Biochemist: The target is an ACT domain protein from Blastomonas: MSCENWRFEVEAMIDPQSLLRVLGYFAQRSVVPDALQMRVGDDKMTISLTVSDLARAHALIVAAKLEQIVLVQSVRLDELEQTERERAAA

The starting nanobody, numbered sequentially, is: QVQLVETGGGLVQAGGSLRLSCAASGRDFIIAVMAWFRQAPGTEREFVALIKRDGRTNYADSVKGRFVISRDNDKNMAYLQMNSLKSEDTAIYYCGARVIRVGRPSAPPGGIDYWGQGTQVTVSS

Here is the predicted structure of the unmutated complex.
């Protein structure tokens, strides 16, 4: 399988450790996300990460592992379209 | 798409044991939760046991101490070891799974995404 670019959308409890535990998983795997955004809403935190060059099977495993973090409520995994980046670069 | 197939059902005497298996097949998915539910005639489907990918489990009070759920993540299998069976355990047993898939929400909150067809367990006295 080829490698693709991915977006992980993590919903977590509002807790000082939520972001740290999510990032700790990536650090344990020696993966540096390309981008990170965090928003704190009324009832939850949303942590959005983008990761380049990850095989589909590996991205699914990452999403499953993130969902098992105690403070994490859900994880959504989206594939980023290469066409959008190619059009933006042209 | 994920398909779940239960095996291991049958007829067993009270006090006996039985082991159910659930095999998941498909592509581009990871199973977050495997669960067993059961339904006896004239009743609603009821929760029996679940197991998360990291091995954490939950059991209905009616089966605690008698049933043991386990899973094999590499084979996409789940198992329900049923010991000290009682006539009240007679039911159709269903395997259910919550999955993580690309391009869709990983699962509805607290929900089961896919169900098997069920396997009959009959406990005779």
């Amino acid at each position: 399988m080829s490698c693709e670019n991915w977006r992980f959308e993590v919903e977590a409890m509002i807790d000082p450790q939520s972001l740290l535990r999510v990032l700790g998983y990536f650090a344990q795997r020696s993966v540096v996300p390309d981008a990170l955004q965090m928003r704190v809403g009324d009832d939850k935190m949303t942590i959005s990460l983008t990761v380049s060059d990850l095989a589909r099977a590996h991205a699914l495993i990452v999403a499953a592992k993130l969902e098992q973090i105690v403070l994490v409520q859900s994880v959504r995994l989206d594939e980023l379209e290469q066409t959008e980046r190619e059009r933006a670069a042209a | 798409q994920v398909q779940l197939v239960e095996t291991g059902g049958g007829l067993v005497q009270a006090g006996g044991s039985l082991r159910l298996s659930c095999a998941a097949s498909g592509r581009d998915f990871i199973i977050a939760v495997m669960a067993w539910f059961r339904q006896a005639p004239g009743t609603e489907r009821e929760f029996v046991a679940l197991i998360k990918r990291d091995g954490r489990t939950n059991y209905a009070d009616s089966v605690k101490g008698r049933f043991v759920i386990s899973r094999d993540n590499d084979k996409n299998m789940a198992y329900l070891q049923m010991n000290s069976l009682k006539s009240e355990d007679t039911a159709i047993y269903y395997c259910g799974a919550r999955v993580i898939r690309v391009g869709r929400p990983s699962a509805p909150p607290g929900g089961i995404d896919y169900w098997g067809q069920g396997t009959q367990v009959t406990v005779s006295s």

Structural biologist: All structures and outcomes here come from computer prediction, not experiment.

Biochemist: Is the nanobody mutant S106->P, in CDR3, predicted to outperform the starting design?

Structural biologist: Yes, plainly, and it becomes the parent sequence. The start has no reliable pose, whereas now P106 grazes target E67, S74 and V75. Such light contact suggests that proline helps by stiffening the loop.

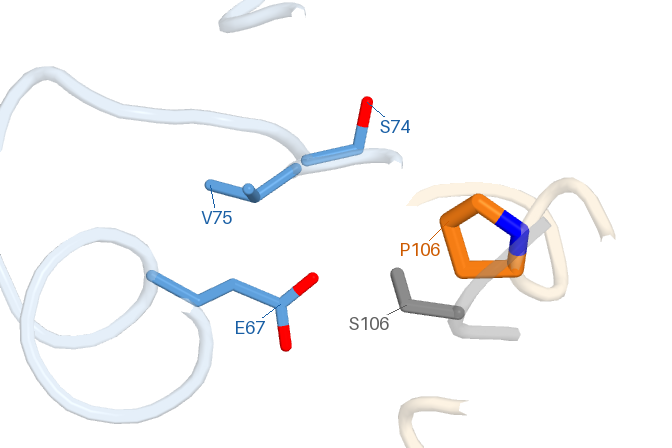
S106->P near target E67, S74 and V75, with the old side chain gray, the new one orange and target residues blue. These views use one predicted model apiece and draw its polar contacts as dashes; the discussion ignores those that don't recur across predictions.

Biochemist: What is the predicted consequence of V102->L in CDR3?

Structural biologist: Decline, and a steep one. Valine rests against target W6 and L60, while the mutant has no dependable pose. This hydrophobic spot may be too tight for leucine.

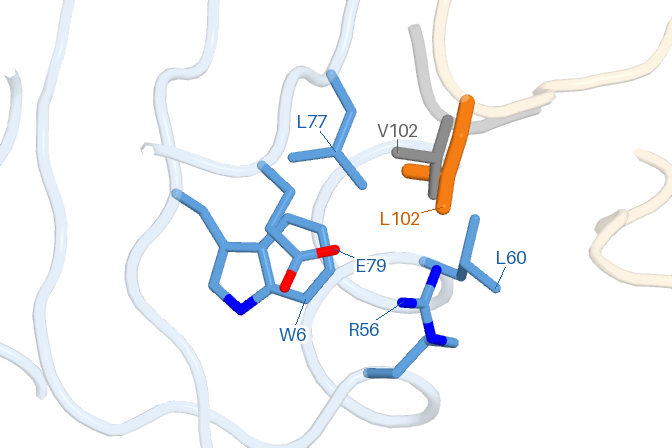
V102->L near target W6 and L60.

Biochemist: Does the model favour or disfavour complex formation with P109->S in CDR3?

Structural biologist: It disfavours it. Proline lies against target Q73, and with serine the docking becomes uncertain, perhaps because the loop loses both a contact and some rigidity.

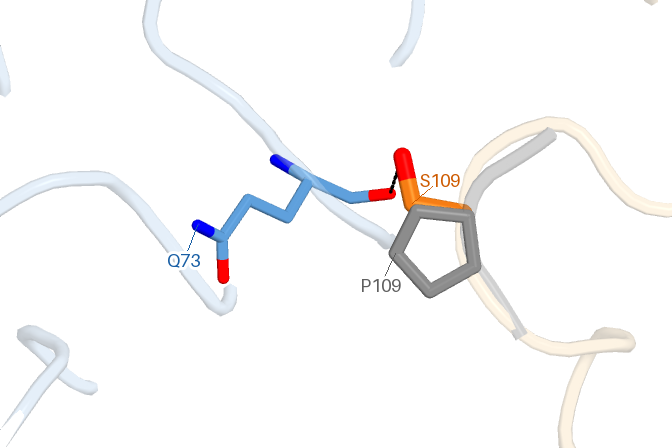
P109->S beside target Q73.

Biochemist: Is I100->V, also in CDR3, enhancing, neutral or detrimental for predicted affinity?

Structural biologist: Detrimental. Isoleucine covers A63, A64 and E67 on the target's helix, and valine yields no trustworthy pose. Being a carbon smaller, it may leave a gap above the alanines.

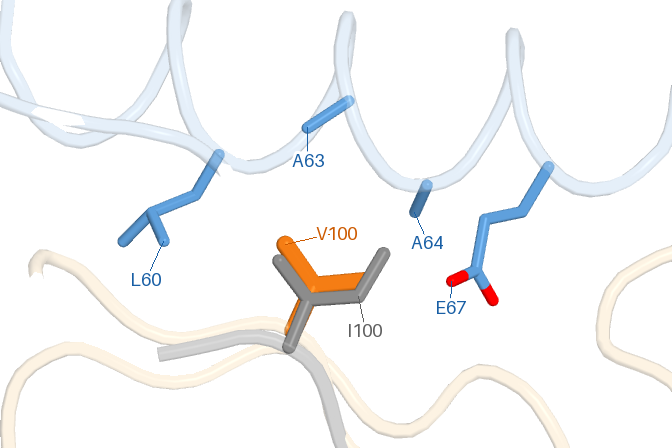
I100->V near target A63, A64 and E67.

Biochemist: Is predicted binding diminished by I30->H in CDR1?

Structural biologist: Yes, greatly. Isoleucine sits on target L60, I61 and A64, and histidine leaves the complex unresolved. A polar ring probably suits that greasy patch poorly.

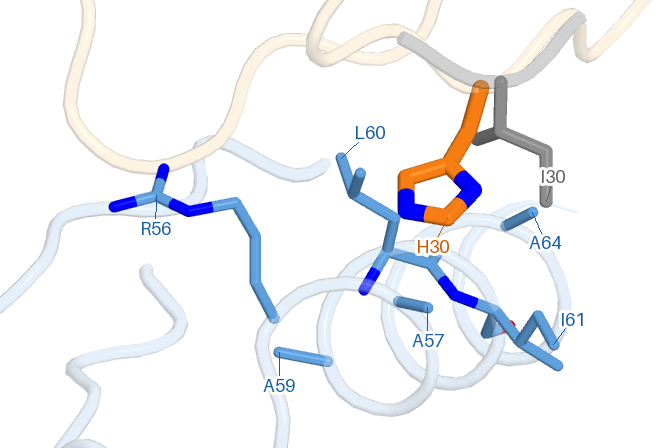
I30->H, laid onto the earlier design's pose, near target L60, I61 and A64.

Biochemist: Is G103->L in CDR3 expected to beat the parent sequence?

Structural biologist: No, it falls far behind. Glycine's backbone hydrogen-bonds to target R76 and to the backbone of L77, in a strand. Leucine gives no reliable pose, possibly because a side chain disturbs that close approach.

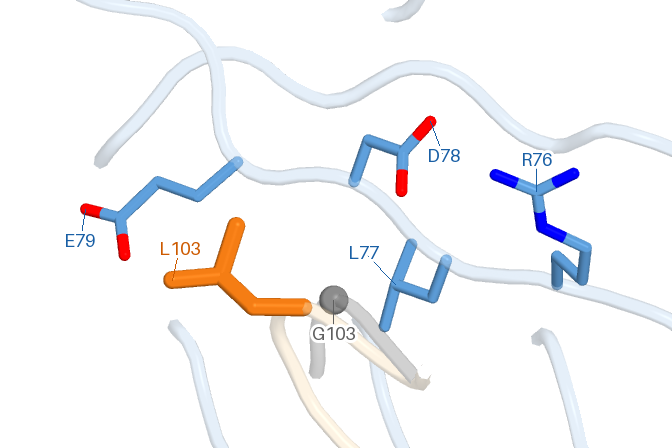
G103->L beside target R76 and L77.

Biochemist: How would you sum up the prediction for D28->G in CDR1 with R98->N in CDR3?

Structural biologist: A sharp decline. D28 leans on the target's R56, and R98 forms a salt bridge with target E67. The mutant removes both charges and has no convincing pose, but either mutation could be responsible.

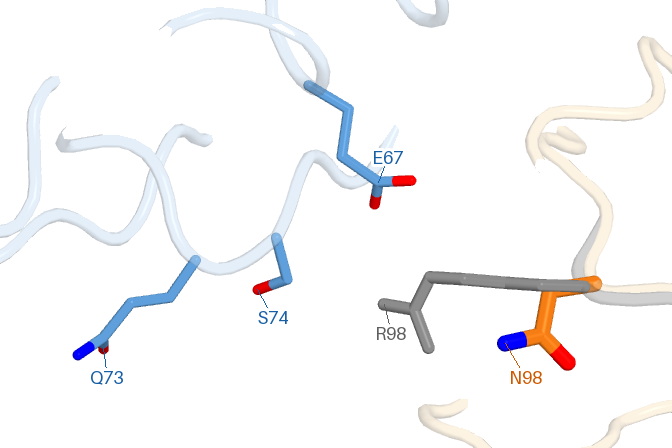
R98->N, laid onto the earlier design's pose, near target E67.

Biochemist: Is the modelled complex favoured by I100->L?

Structural biologist: It is strongly disfavoured. The fit against target A63, A64 and E67 gives way to uncertain docking. Since leucine matches isoleucine in size and valine also loses, shape seems to matter along with bulk.

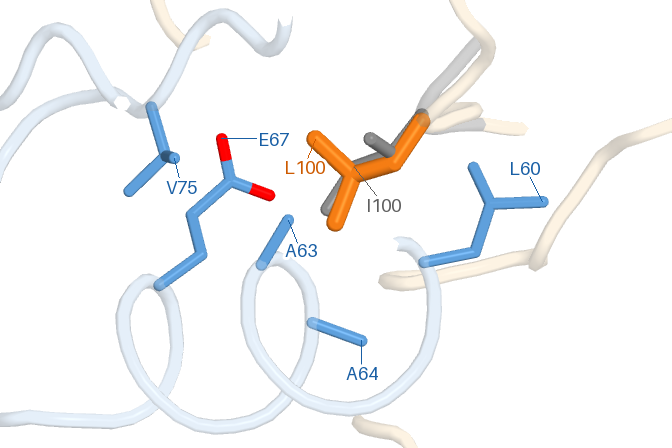
I100->L near target A63, A64 and E67.

Biochemist: How would you classify the nanobody's R56->M, in CDR2, for predicted affinity?

Structural biologist: Neutral, so the parent sequence stays. Arginine hydrogen-bonds to the backbone of target Q68, while methionine makes no lasting contact. That bond appears dispensable.

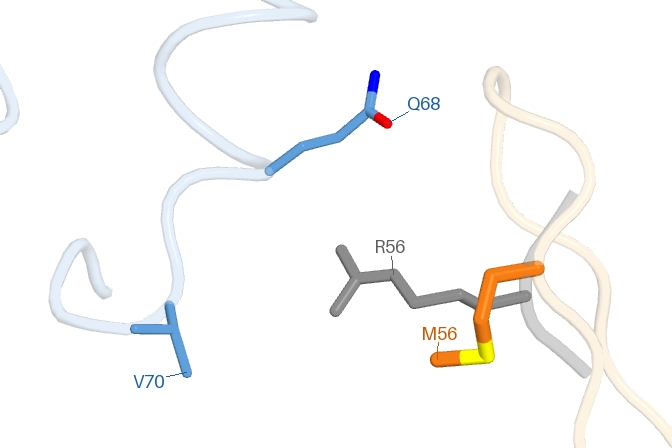
Nanobody R56->M near target Q68 and V70.

Biochemist: Do A32->P in CDR1 and I112->L in CDR3 together diminish predicted binding?

Structural biologist: No, they enhance it, and both enter the parent sequence. A32 brushes target E67, and proline brushes Q68 too, while neither residue at 112 steadily touches the target. R98 gains packing against E67, and I100 loses it against A64. The loops may settle differently, but neither mutation can be credited alone.

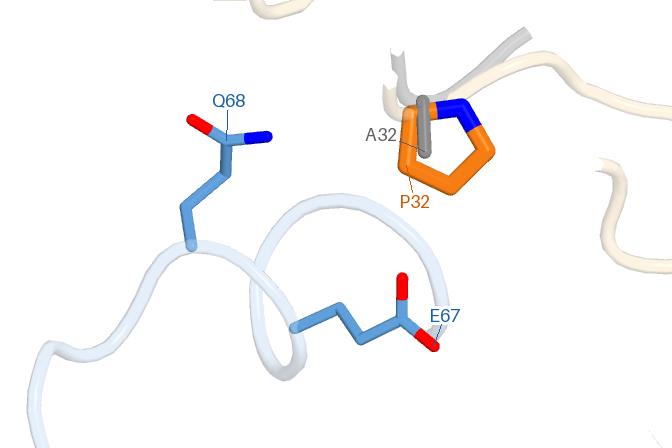
A32->P near target E67 and Q68.

Biochemist: Is I30->Y predicted to outperform this parent sequence?

Structural biologist: No, it badly underperforms. Isoleucine's fit on target L60, I61 and A64 is replaced by no dependable pose. As with histidine, a ring bearing a polar group seems ill suited here.

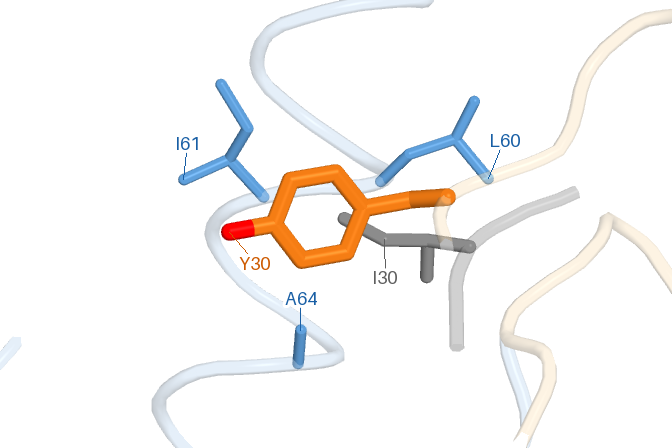
I30->Y near target L60, I61 and A64.

Biochemist: Briefly, what is the computed effect of P32->A with P106->Y?

Structural biologist: A large decline. In the parent sequence, P32 skims target E67 and Q68, and P106 rests on S74. Without these prolines the docking is uncertain, perhaps from looser loops, though their shares cannot be separated.

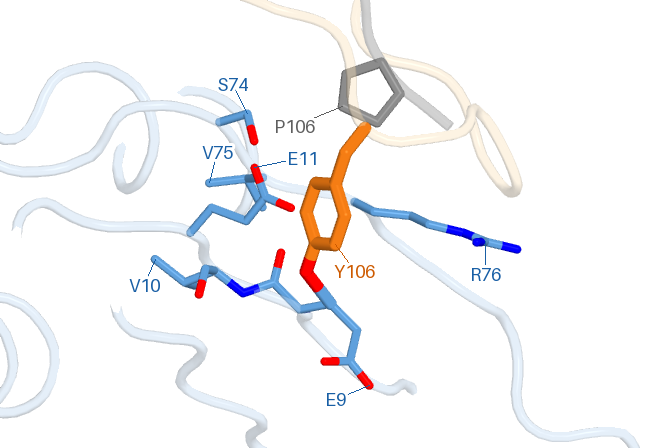
P106->Y near target S74, V75 and R76.

Biochemist: Is the predicted complex favoured or disfavoured by R101->Y with P106->R, both in CDR3?

Structural biologist: Heavily disfavoured, with no reliable pose. R101 only grazes target L77, and P106 sits against S74. An arginine at 106 might be repelled by target R76, but the tyrosine could also be to blame.

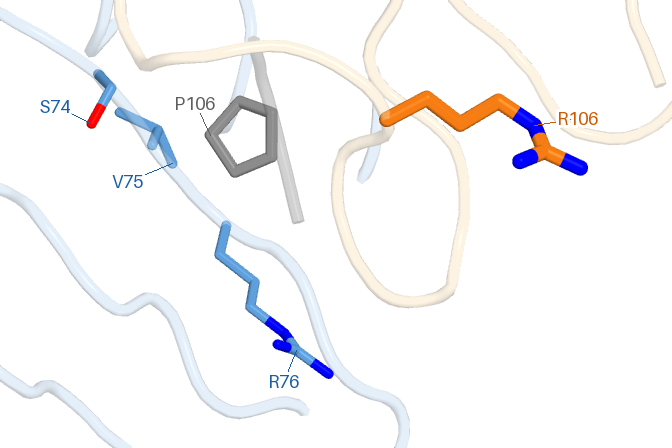
P106->R, laid onto the earlier design's pose, near target S74, V75 and R76.

Biochemist: Is R53->Y in CDR2 enhancing, neutral or detrimental in the model?

Structural biologist: Strongly enhancing, and it joins the parent sequence. Arginine hardly reaches target A64 and Q68, whereas tyrosine lies against I61, A64 and K65. Its ring probably covers the helix's nonpolar surface better, and it removes a positive charge near that lysine.

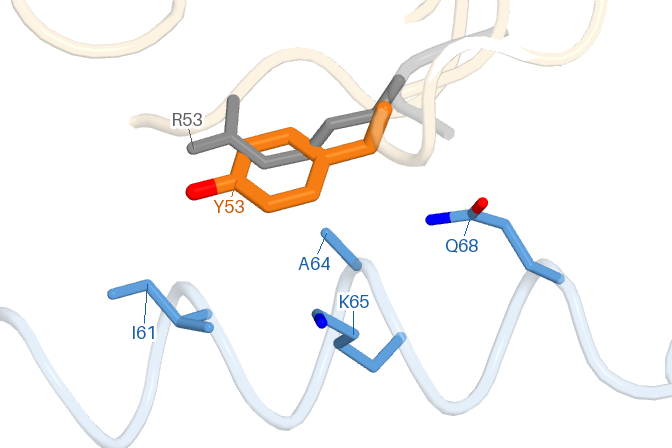
R53->Y near target I61, A64, K65 and Q68.

Biochemist: Is predicted binding diminished by D28->E with P105->L in CDR3?

Structural biologist: Yes, severely. Glutamate keeps aspartate's packing and salt bridge with the target's R56. Leucine presses against target R76, which proline only brushes, but G103 loses its backbone hydrogen bond to R76. That loss may matter, though the contacts do not fully explain the drop or single out either mutation.

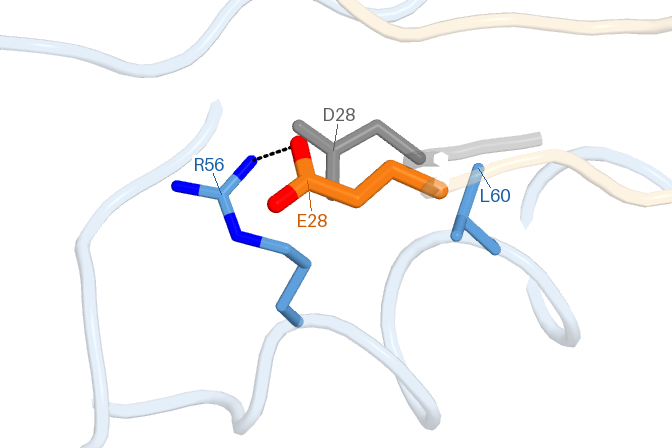
D28->E near target R56 and L60.

Biochemist: Is F29->G in CDR1 with P106->Y expected to outperform the parent sequence?

Structural biologist: No, it does far worse. F29 lightly touches target L60, P106 rests on S74, and the mutant has no trustworthy pose. Glycine may loosen CDR1. Replacing P106 again accompanies a loss, but always alongside another mutation.

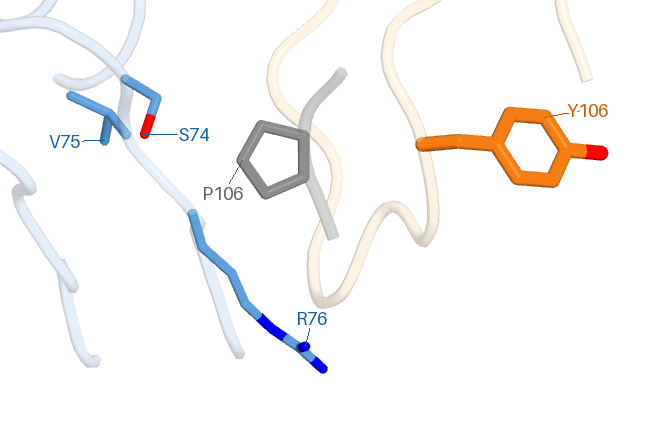
P106->Y, laid onto the earlier design's pose, near target S74, V75 and R76.

Biochemist: What is predicted for G103->V?

Structural biologist: Decline, a large one. Valine keeps the backbone bond with target L77, adds one with E79, and packs against R76 instead of hydrogen-bonding to it. R98 gains a hydrogen bond to the backbone of target V75, but P106 and P109 lose their packing on S74 and Q73. Given leucine's result too, a side chain here probably displaces the loop.

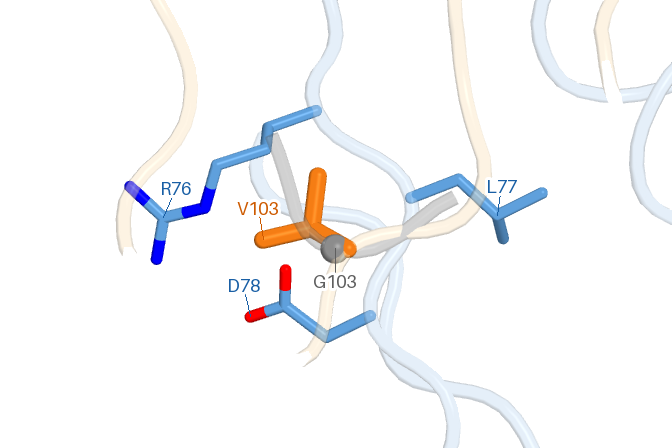
G103->V beside target R76, L77 and D78.

Biochemist: Which design is best overall?

Structural biologist: The one carrying S106->P, A32->P, I112->L and R53->Y, with a confidently modelled interface and far better predicted binding than the start: QVQLVETGGGLVQAGGSLRLSCAASGRDFIIPVMAWFRQAPGTEREFVALIKYDGRTNYADSVKGRFVISRDNDKNMAYLQMNSLKSEDTAIYYCGARVIRVGRPPAPPGGLDYWGQGTQVTVSS

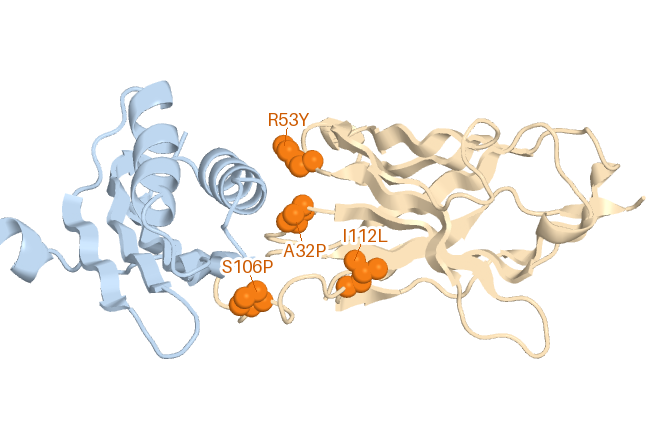
The whole final complex, with the target pale blue, the nanobody pale orange and side chains that differ from the start as orange spheres.

Biochemist: What does this target want from a binder?

Structural biologist: On its helix, the predictions favour closely fitted nonpolar surfaces: the nanobody's I30 on L60, I61 and A64, Y53 on I61, A64 and K65, and I100 on A63, with V102 against L60 and the strand residue W6. Complementary charges flank them, D28 meeting the target's R56 and R98 meeting its E67, though neither is tested alone. Nanobody P32 rests on A64 and E67, and D54 contacts Q68.

Along the target's strand, they favour glycine at 103 for backbone bonds to R76 and L77, and prolines at 106 and 109 against S74 and Q73. They argue against polar rings at 30, bulk at 103, replacing those prolines, and even conservative swaps at 100 and 102.